# Redesigning a minibinder against a clostridial nitroreductase

The target is a nitroreductase from Clostridium, one of a family of flavin-dependent enzymes that reduce nitro compounds.

Target sequence: MNETLKNIRNRRSTRAFLPEQLNDTDVQDIIEAGIYSPSATNNQPWHFTVIQRKDIIDRLNDAFKNIASKSENEYIRRFADNEKFHVFYNAPTVVLVSGDKNNEAASVDCAAATENMCIAAESLEIGGCWIGLIAHLLNSEEGAEWVKELEIPEGFRQIHALCLGYKKIQVTNAPKRKENTVNYIK

The binder is a 66-residue helical minibinder.

Starting binder sequence: NMSEEEMIEFLAKYYSKESMKEILLQLAEYIDSEEFEKALKNIDKLSLKEMLQLAFKYYPGFMAFN

Folding the sequences together gives this model.
């Protein structure tokens, strides 16, 4: 099995990260993998905001937990009430993935880019985890100040985030794949 | 619409003890509970169902993107 197939099979969501920052070359390679993703009509409707400042990441987590504490969803409120919970799992690098708000394919194209970045990260022995919850903060009214501070360009909506860091705990066991998800026309 | 017990029975078809052990170990630093820490010390004695119940109790979001 070639290295690409191994990395696809081996990728897991990492939720326990070492505090050491990723080197610049590896982050650049991961982002480039996202940039080289296919997109509808080659619109490339994404914007990547790479955050490597712990103070900003922690402030985003605090702001998220403040909104989550007011949620009508009991499970979301539980995250806010958990002092140790961190929406980014204390990852040293967070990539915010934004999509052109006027492009109907932007969310699909951004998902493709994010998965390419996950595979690239795995090939570099870097852990990754998709984070959808942060979009609730960044697309909110309070989020407008954050979008400005983070220099996210106008015309983009926030899709999700990707947490990146060295793995504190190796995660190797995939959940069982469903049977009967493939048929062939030969 | 699915109860917690029904969801656990559904998830038990796809998760193994090995995969749940890894998930629970990753979550340990985000859970401040003597019950959880004690369960982790005996994790190899837990059934898959008990592991799933533990995860639902302390981190109901564990099902997102694995």
């Amino acid at each position: 099995m070639n290295e690409t197939l191994k990395n696809i099979r081996n990728r897991r969501s990492t939720r326990a990260f070492l505090p050491e920052q990723l080197n610049d070359t590896d982050v650049q390679d991961i982002i480039e993998a996202g940039i080289y993703s296919p997109s509808a009509t080659n619109n490339q409707p994404w914007h990547f905001t790479v955050i490597q400042r712990k103070d900003i990441i922690d402030r985003l987590n605090d702001a998220f937990k403040n909104i989550a504490s007011k949620s009508e969803n009991e499970y979301i409120r539980r995250f806010a009430d958990n002092e140790k919970f961190h929406v980014f799992y204390n990852a040293p690098t967070v990539v915010l993935v934004s999509g052109d708000k006027n492009n109907e394919a932007a969310s699909v194209d951004c998902a493709a880019a994010t998965e390419n970045m996950c595979i690239a990260a795995e090939s570099l022995e870097i852990g990754g985890c998709w984070i959808g919850l942060i979009a609730h903060l960044l697309n909110s009214e309070e989020g407008a100040e954050w979008v400005k501070e983070l220099e996210i360009p106008e015309g983009f909506r926030q899709i999700h985030a990707l947490c990146l860091g060295y793995k504190k705990i190796q995660v190797t066991n995939a959940p069982k794949r469903k049977e009967n998800t493939v048929n062939y026309i030969k | 619409n699915m109860s917690e017990e029904e969801m656990i029975e559904f998830l038990a078809k796809y998760y193994s003890k090995e995969s749940m052990k890894e998930i629970l170990l990753q979550l340990a630093e985000y859970i401040d509970s003597e019950e959880f820490e004690k369960a982790l010390k005996n994790i190899d004695k837990l059934s898959l169902k008990e592991m799933l119940q533990l995860a639902f109790k302390y981190y109901p979001g564990f099902m997102a993107f694995n």

The site combines an arginine-rich loop (Arg11 to Ala16), a helix bearing Tyr75, Arg78 and Phe79, the loop from Asn82 to Asn90, strand residue Trp130, and a lysine-rich tail segment from Lys168 to Lys178. It offers positive charge, exposed aromatic rings and many backbone groups. Structures and binding effects alike are computed here, not measured.

Each mutant is compared with the template, the best design so far.

## 1. Tyrosine 30 to serine

This helix 2 mutant scores level with the template, which stays. Tyr30 of the binder packs on the target's Tyr89, and its side chain hydrogen-bonds to the backbone of Arg15 and Tyr89. Ser30 gives these up but keeps a backbone bond to Asn82 and adds one with Phe85. Those backbone bonds may offset the lost ring.

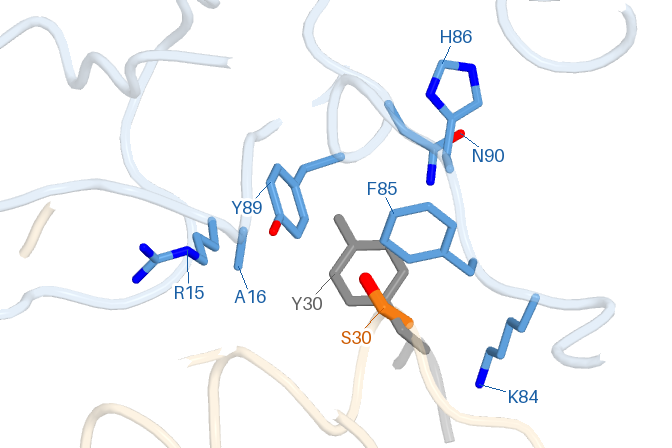
Binder tyrosine 30 (gray) to serine (orange), with target residues (blue) including Arg15, Phe85 and Tyr89. These views use one predicted model apiece and draw its polar contacts as dashes; the discussion ignores those that don't recur across predictions.

## 2. Serine 19 to aspartate, alanine 64 to serine

The double mutant scores below the template, which is kept. At the start of helix 2, Ser19 of the binder packs on the target's Asn173; Asp19 makes only slight contact there and with Ala174 and Pro175. Residue 64, in the C-terminal loop, holds its backbone bond to Arg15 either way. Weaker packing at 19 may contribute, but the substitutions are not separated.

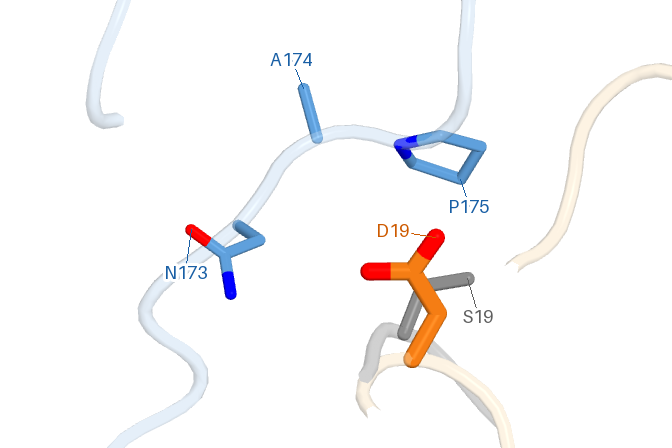
Binder serine 19 to aspartate, with the target's Asn173, Ala174 and Pro175.

## 3. Glutamate 22 to arginine

Here the mutant scores below the template, which remains in place. Glu22, in the binder's helix 2, packs on the target's Val171 and Asn173 and hydrogen-bonds to Thr172 and Asn173. Arg22 keeps none of this, its side chain bonding instead to the backbone of Gln170. Reversing the charge beside a lysine-rich segment is a likely cause.

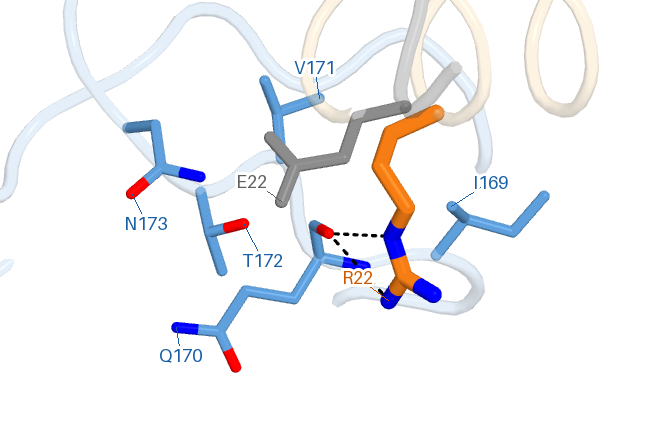
Binder glutamate 22 to arginine, with the target's Ile169 to Asn173.

## 4. Phenylalanine 56 to leucine, alanine 64 to aspartate

Together these substitutions score above the template, and the mutant becomes the new one. Residue 56, in the binder's helix 4, touches the target's Arg78 only lightly before and after. Asp64 preserves the backbone bond to Arg15, while Asn66 gains a backbone bond to Arg11. A negative charge near the arginines may help, but neither substitution can be credited alone.

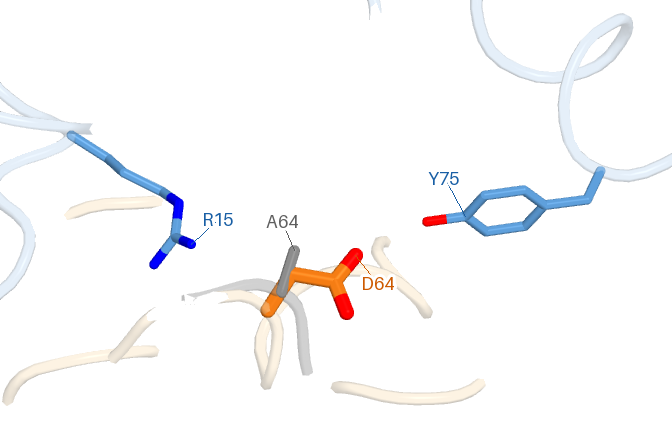
Binder alanine 64 to aspartate, with the target's Arg15 and Tyr75.

## 5. Methionine 63 to arginine, phenylalanine 65 to glutamate

Level with the template is where this mutant scores, so nothing is carried forward. Residue 63, in the binder's C-terminal loop, has no steady target contact in either form. Phe65 packs on the target's Trp130 and makes a backbone bond to Ser13; Glu65 only grazes the surface, and Asn66 loses its bonds to Arg11 and Arg15. The contacts don't explain why so much loss costs so little.

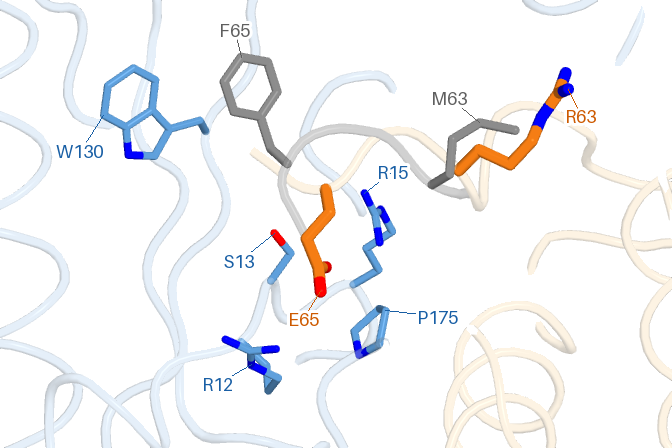
Binder methionine 63 to arginine and phenylalanine 65 to glutamate, with target residues including Ser13, Arg15 and Trp130.

## 6. Tyrosine 30 to methionine

The mutant scores level with the template, which stays. Met30 loses the side-chain hydrogen bonds that Tyr30 of the binder makes to the backbone of the target's Arg15 and Tyr89. In return it packs on Phe85, His86 and Tyr89 and gains a backbone bond with Phe85. Added hydrophobic contact probably balances the lost polar ones.

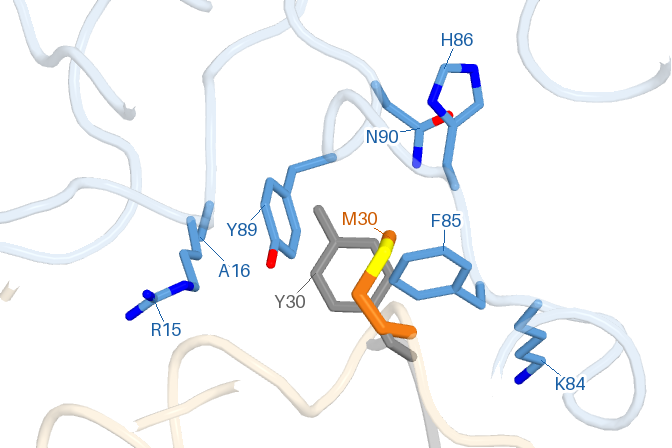
Binder tyrosine 30 to methionine, with target residues including Phe85, His86 and Tyr89.

## 7. Tyrosine 59 to asparagine, asparagine 66 to phenylalanine

This pair scores below the template and is not kept. Tyr59, in a binder loop, packs on the target's Phe79, Phe85 and Tyr89 and hydrogen-bonds to Tyr89; Asn59 retains only the packing on Phe85. Phe66 keeps the backbone bond to Arg11 but loses the side-chain bond to Arg15. Either loss could matter, and this mutant cannot say which.

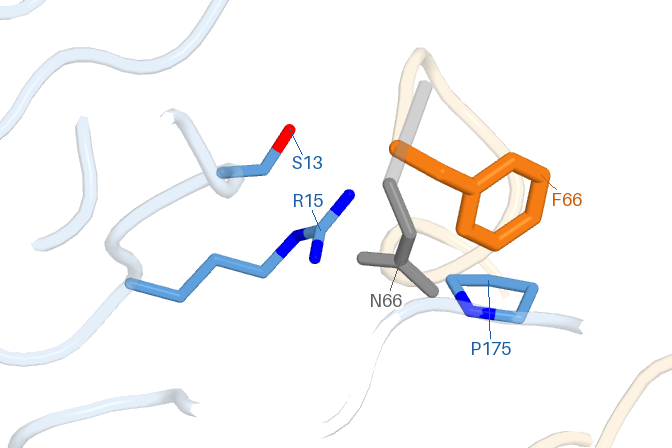
Binder asparagine 66 to phenylalanine, with the target's Ser13, Arg15 and Pro175.

## 8. Serine 19 to asparagine, asparagine 66 to phenylalanine

Again the double mutant scores below the template, which is retained. Asn19 of the binder exchanges packing on the target's Asn173 for a side-chain bond to that residue's backbone. Phe66 makes only light contact with Arg11, Ser13 and Arg15, losing both hydrogen bonds of Asn66. The lost polar contacts at 66 are a plausible cause, though the effects remain mixed.

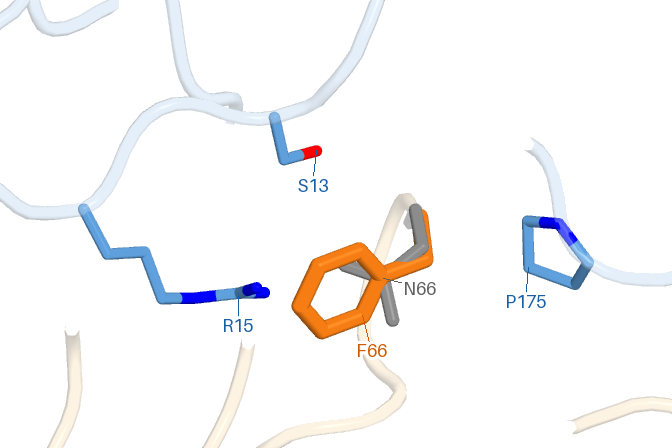
Binder asparagine 66 to phenylalanine, as modelled alongside serine 19 to asparagine, with the target's Ser13, Arg15 and Pro175.

## 9. Asparagine 66 to phenylalanine

Alone, this substitution scores below the template, which stays. Phe66 of the binder packs on the target's Arg15, but the backbone bond to Arg11 and the side-chain bond to Arg15 are gone. Phenylalanine's side chain cannot hydrogen-bond as asparagine's does, which probably hurts beside arginines. It also shows that this substitution is unfavorable without either earlier partner.

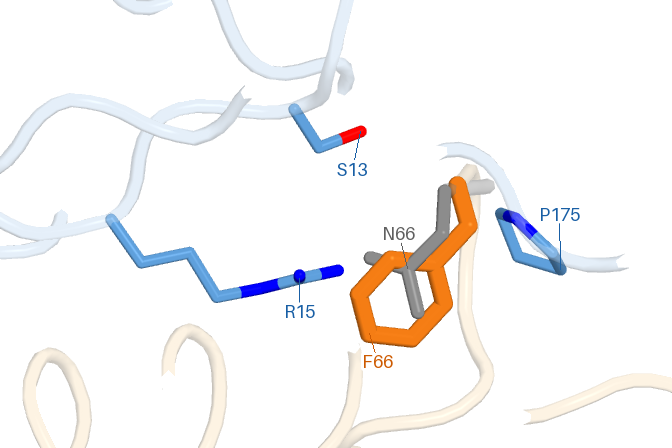
Binder asparagine 66 to phenylalanine as a single substitution, with the target's Ser13, Arg15 and Pro175.

## 10. Glutamate 22 to tyrosine, isoleucine 31 to glutamine

The mutant scores far below the template, which is unchanged. Its predicted placement is too uncertain for new contacts to be read. What is at stake is clearer: Glu22 of the binder packs on the target's Val171 and Asn173 and bonds to Thr172 and Asn173, whereas Ile31 only brushes Lys84. Losing the acid's charge may weigh most, but the pair is not separated.

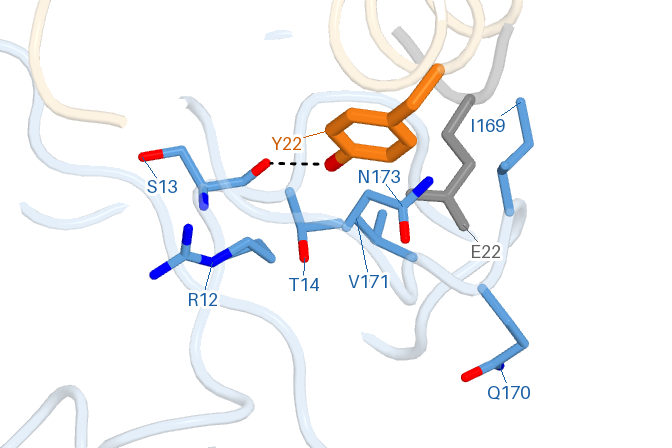
Binder glutamate 22 to tyrosine, with target residues including Thr14, Val171 and Asn173.

## 11. Serine 19 to glutamine, leucine 56 to glutamate

This mutant scores below the template, so it is set aside. Both new side chains find partners: Gln19 of the binder still packs on the target's Asn173 and bonds to the backbone of Ala174, and Glu56 forms a salt bridge with Arg78. Yet the binder shifts, and Glu22 loses its packing on Val171 and its bonds to Thr172. That loss may outweigh the local gains.

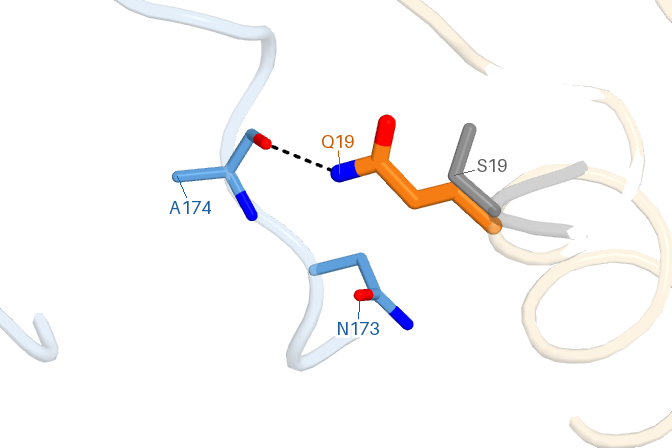
Binder serine 19 to glutamine, the old binder laid onto the new pose, with the target's Asn173 and Ala174.

## 12. Tyrosine 14 to valine

The valine mutant scores below the template, which stays. Tyr14, in the binder's helix 1, packs on the target's Lys176 and Lys178. Val14 packs on Pro175 instead, and the backbone bond with Lys176 survives. The smaller side chain probably covers the two lysines less well.

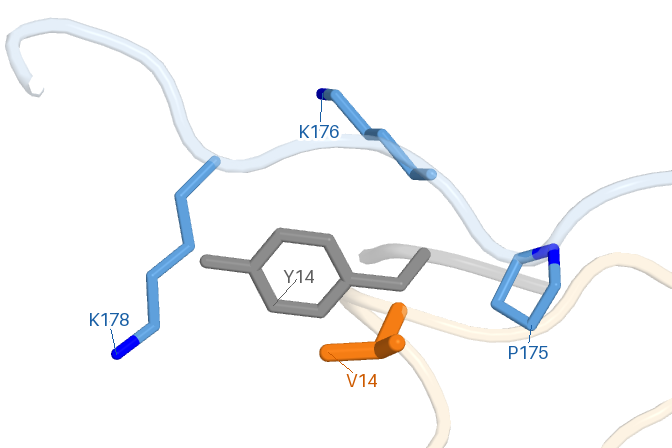
Binder tyrosine 14 to valine, with the target's Pro175, Lys176 and Lys178.

## 13. Tyrosine 59 to asparagine

On its own, this substitution scores above the template and is carried forward. Asn59 of the binder gives up packing on the target's Phe79, Phe85 and Tyr89 but keeps a hydrogen bond to Tyr89. Elsewhere, the binder's Glu4 now bonds to Tyr75 and forms a salt bridge with Arg78. The smaller side chain may allow that charged contact.

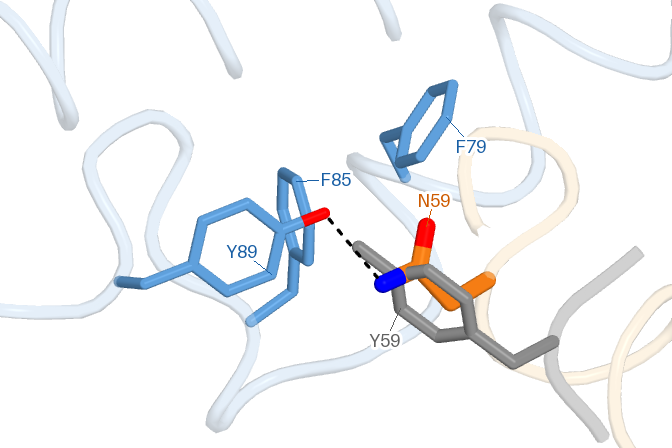
Binder tyrosine 59 to asparagine, with the target's Phe79, Phe85 and Tyr89.

## 14. Tyrosine 15 to valine

The mutant scores far below the template, which is kept. Tyr15, in the loop after the binder's helix 1, packs on the target's Pro175; Val15 scarcely reaches it. Asn66 also loses its backbone bond to Arg11. An aromatic ring suits a proline surface, and valine is probably too small to replace it.

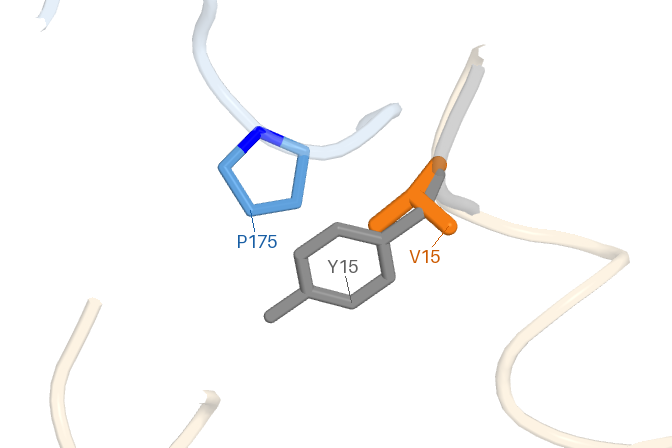
Binder tyrosine 15 to valine, with the target's Pro175.

## 15. Glutamate 18 to aspartate, aspartate 32 to valine

Scoring level with the template, this double mutant leaves it in place. Residue 18 of the binder touches the target's Asn173 lightly in both forms, and residue 32 packs on Lys84 in both. Bonds from Glu4 to Tyr75 and from the Gly61 backbone to Arg15 disappear. Preserved packing on Lys84 may explain the tolerance.

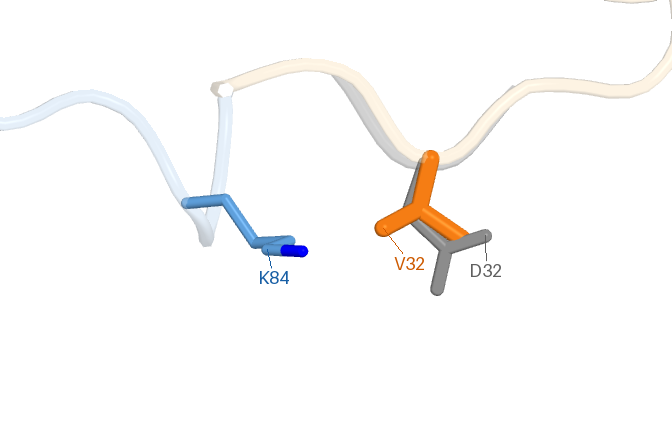
Binder aspartate 32 to valine, with the target's Lys84.

## 16. Glutamate 29 to asparagine, tyrosine 30 to methionine

The pair scores above the template and becomes the new one. Asn29 of the binder loses the salt bridge to the target's Lys168. Met30 still packs on Tyr89 and gains a backbone bond with Phe85, while the binder's Asn59 and Ile31 now pack on Tyr89 and Asn82. This extra packing may help. Methionine 30 alone was level in an earlier template, so the gain cannot be assigned to either substitution.

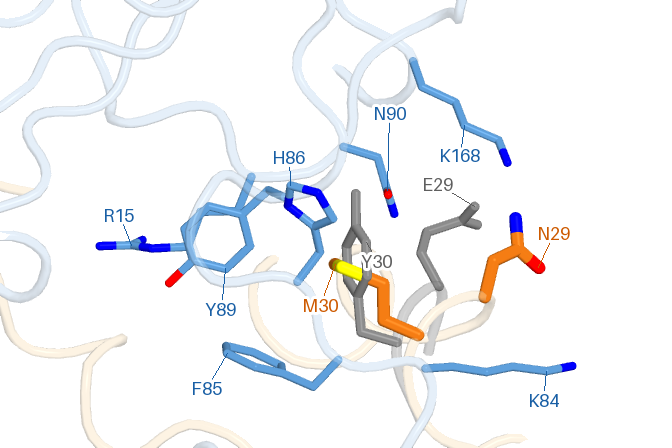
Binder glutamate 29 to asparagine and tyrosine 30 to methionine, with target residues including Phe85, Tyr89 and Lys168.

## 17. Serine 19 to asparagine, phenylalanine 65 to glutamate

This mutant scores far below the template, which stays. Asn19 of the binder bonds to the backbone of the target's Asn173 instead of packing on it. Glu65 still packs on Trp130 and keeps the backbone bond to Ser13. These contacts don't account for so large a drop, and the two substitutions are not separated.

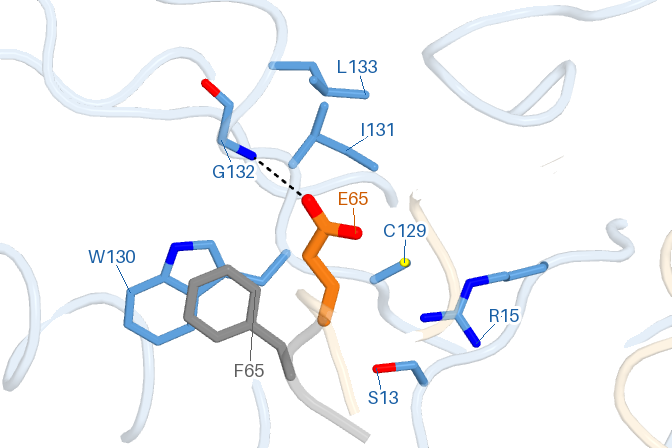
Binder phenylalanine 65 to glutamate, with target residues including Ser13, Arg15 and Trp130.

## 18. Methionine 63 to arginine, phenylalanine 65 to glutamate

In the current template, this pair scores far below it and is not kept. Glu65 of the binder retains its packing on the target's Trp130 and its backbone bond to Ser13, while Arg63 lightly touches Tyr75. However, Glu4 loses its contacts with Tyr75 and Arg78, and Met7 its packing on Tyr75. Losing the Glu4 salt bridge is a plausible part of the cause.

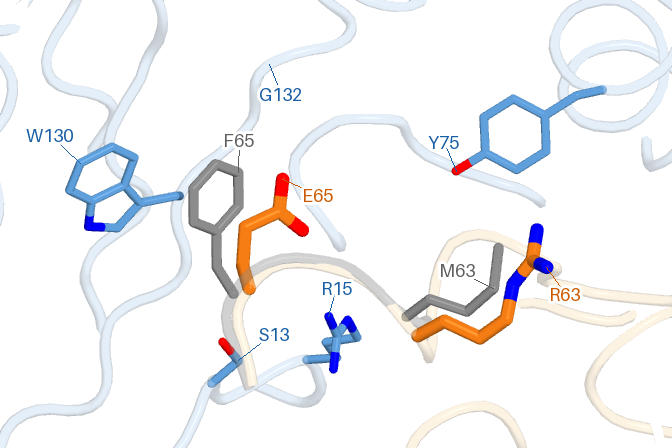
Binder methionine 63 to arginine and phenylalanine 65 to glutamate, with target residues including Ser13, Tyr75 and Trp130.

## The final design

The best design is the mutant from trial 16, which scores far above the starting binder. It carries leucine 56, aspartate 64, asparagine 59, asparagine 29 and methionine 30.

Final binder sequence: NMSEEEMIEFLAKYYSKESMKEILLQLANMIDSEEFEKALKNIDKLSLKEMLQLALKYNPGFMDFN

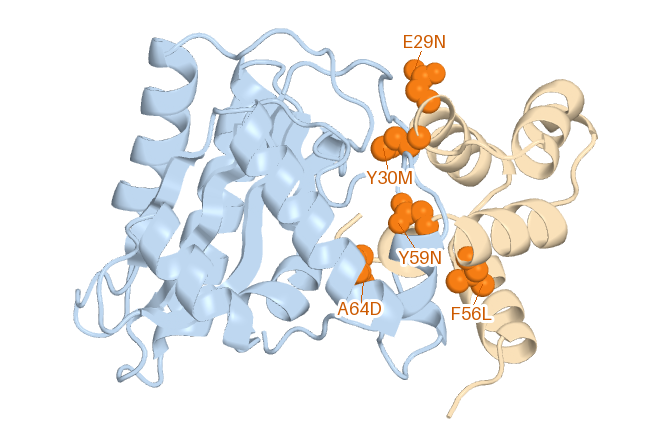
The whole final complex, with the target pale blue, the binder pale orange and the side chains that differ from the start as orange spheres.

## What this target wants from a binder

The predictions favor aromatic side chains at binder positions 14 and 15, against the target's lysines and Pro175; valine scores lower at both, especially at 15. They favor glutamate at 22, facing Val171 to Asn173: arginine alone scores lower, and tyrosine does so with a partner. Asparagine suits position 66 beside Arg11 and Arg15, where phenylalanine is best avoided.

At 59, asparagine is favored over the larger tyrosine. Position 30 is more forgiving, since serine and methionine each score level with tyrosine, and methionine belongs to a winning pair with asparagine 29. Leucine 56 and aspartate 64 are likewise supported only together.

Some advice stays tentative. Serine looks the safer choice at 19, but every replacement there was tested with a partner. Phenylalanine 65, against Trp130, also seems worth keeping: glutamate there, always paired, ranges from level to far below. New contacts alone are a poor guide, because a substitution can gain a salt bridge while the binder shifts and loses contacts elsewhere.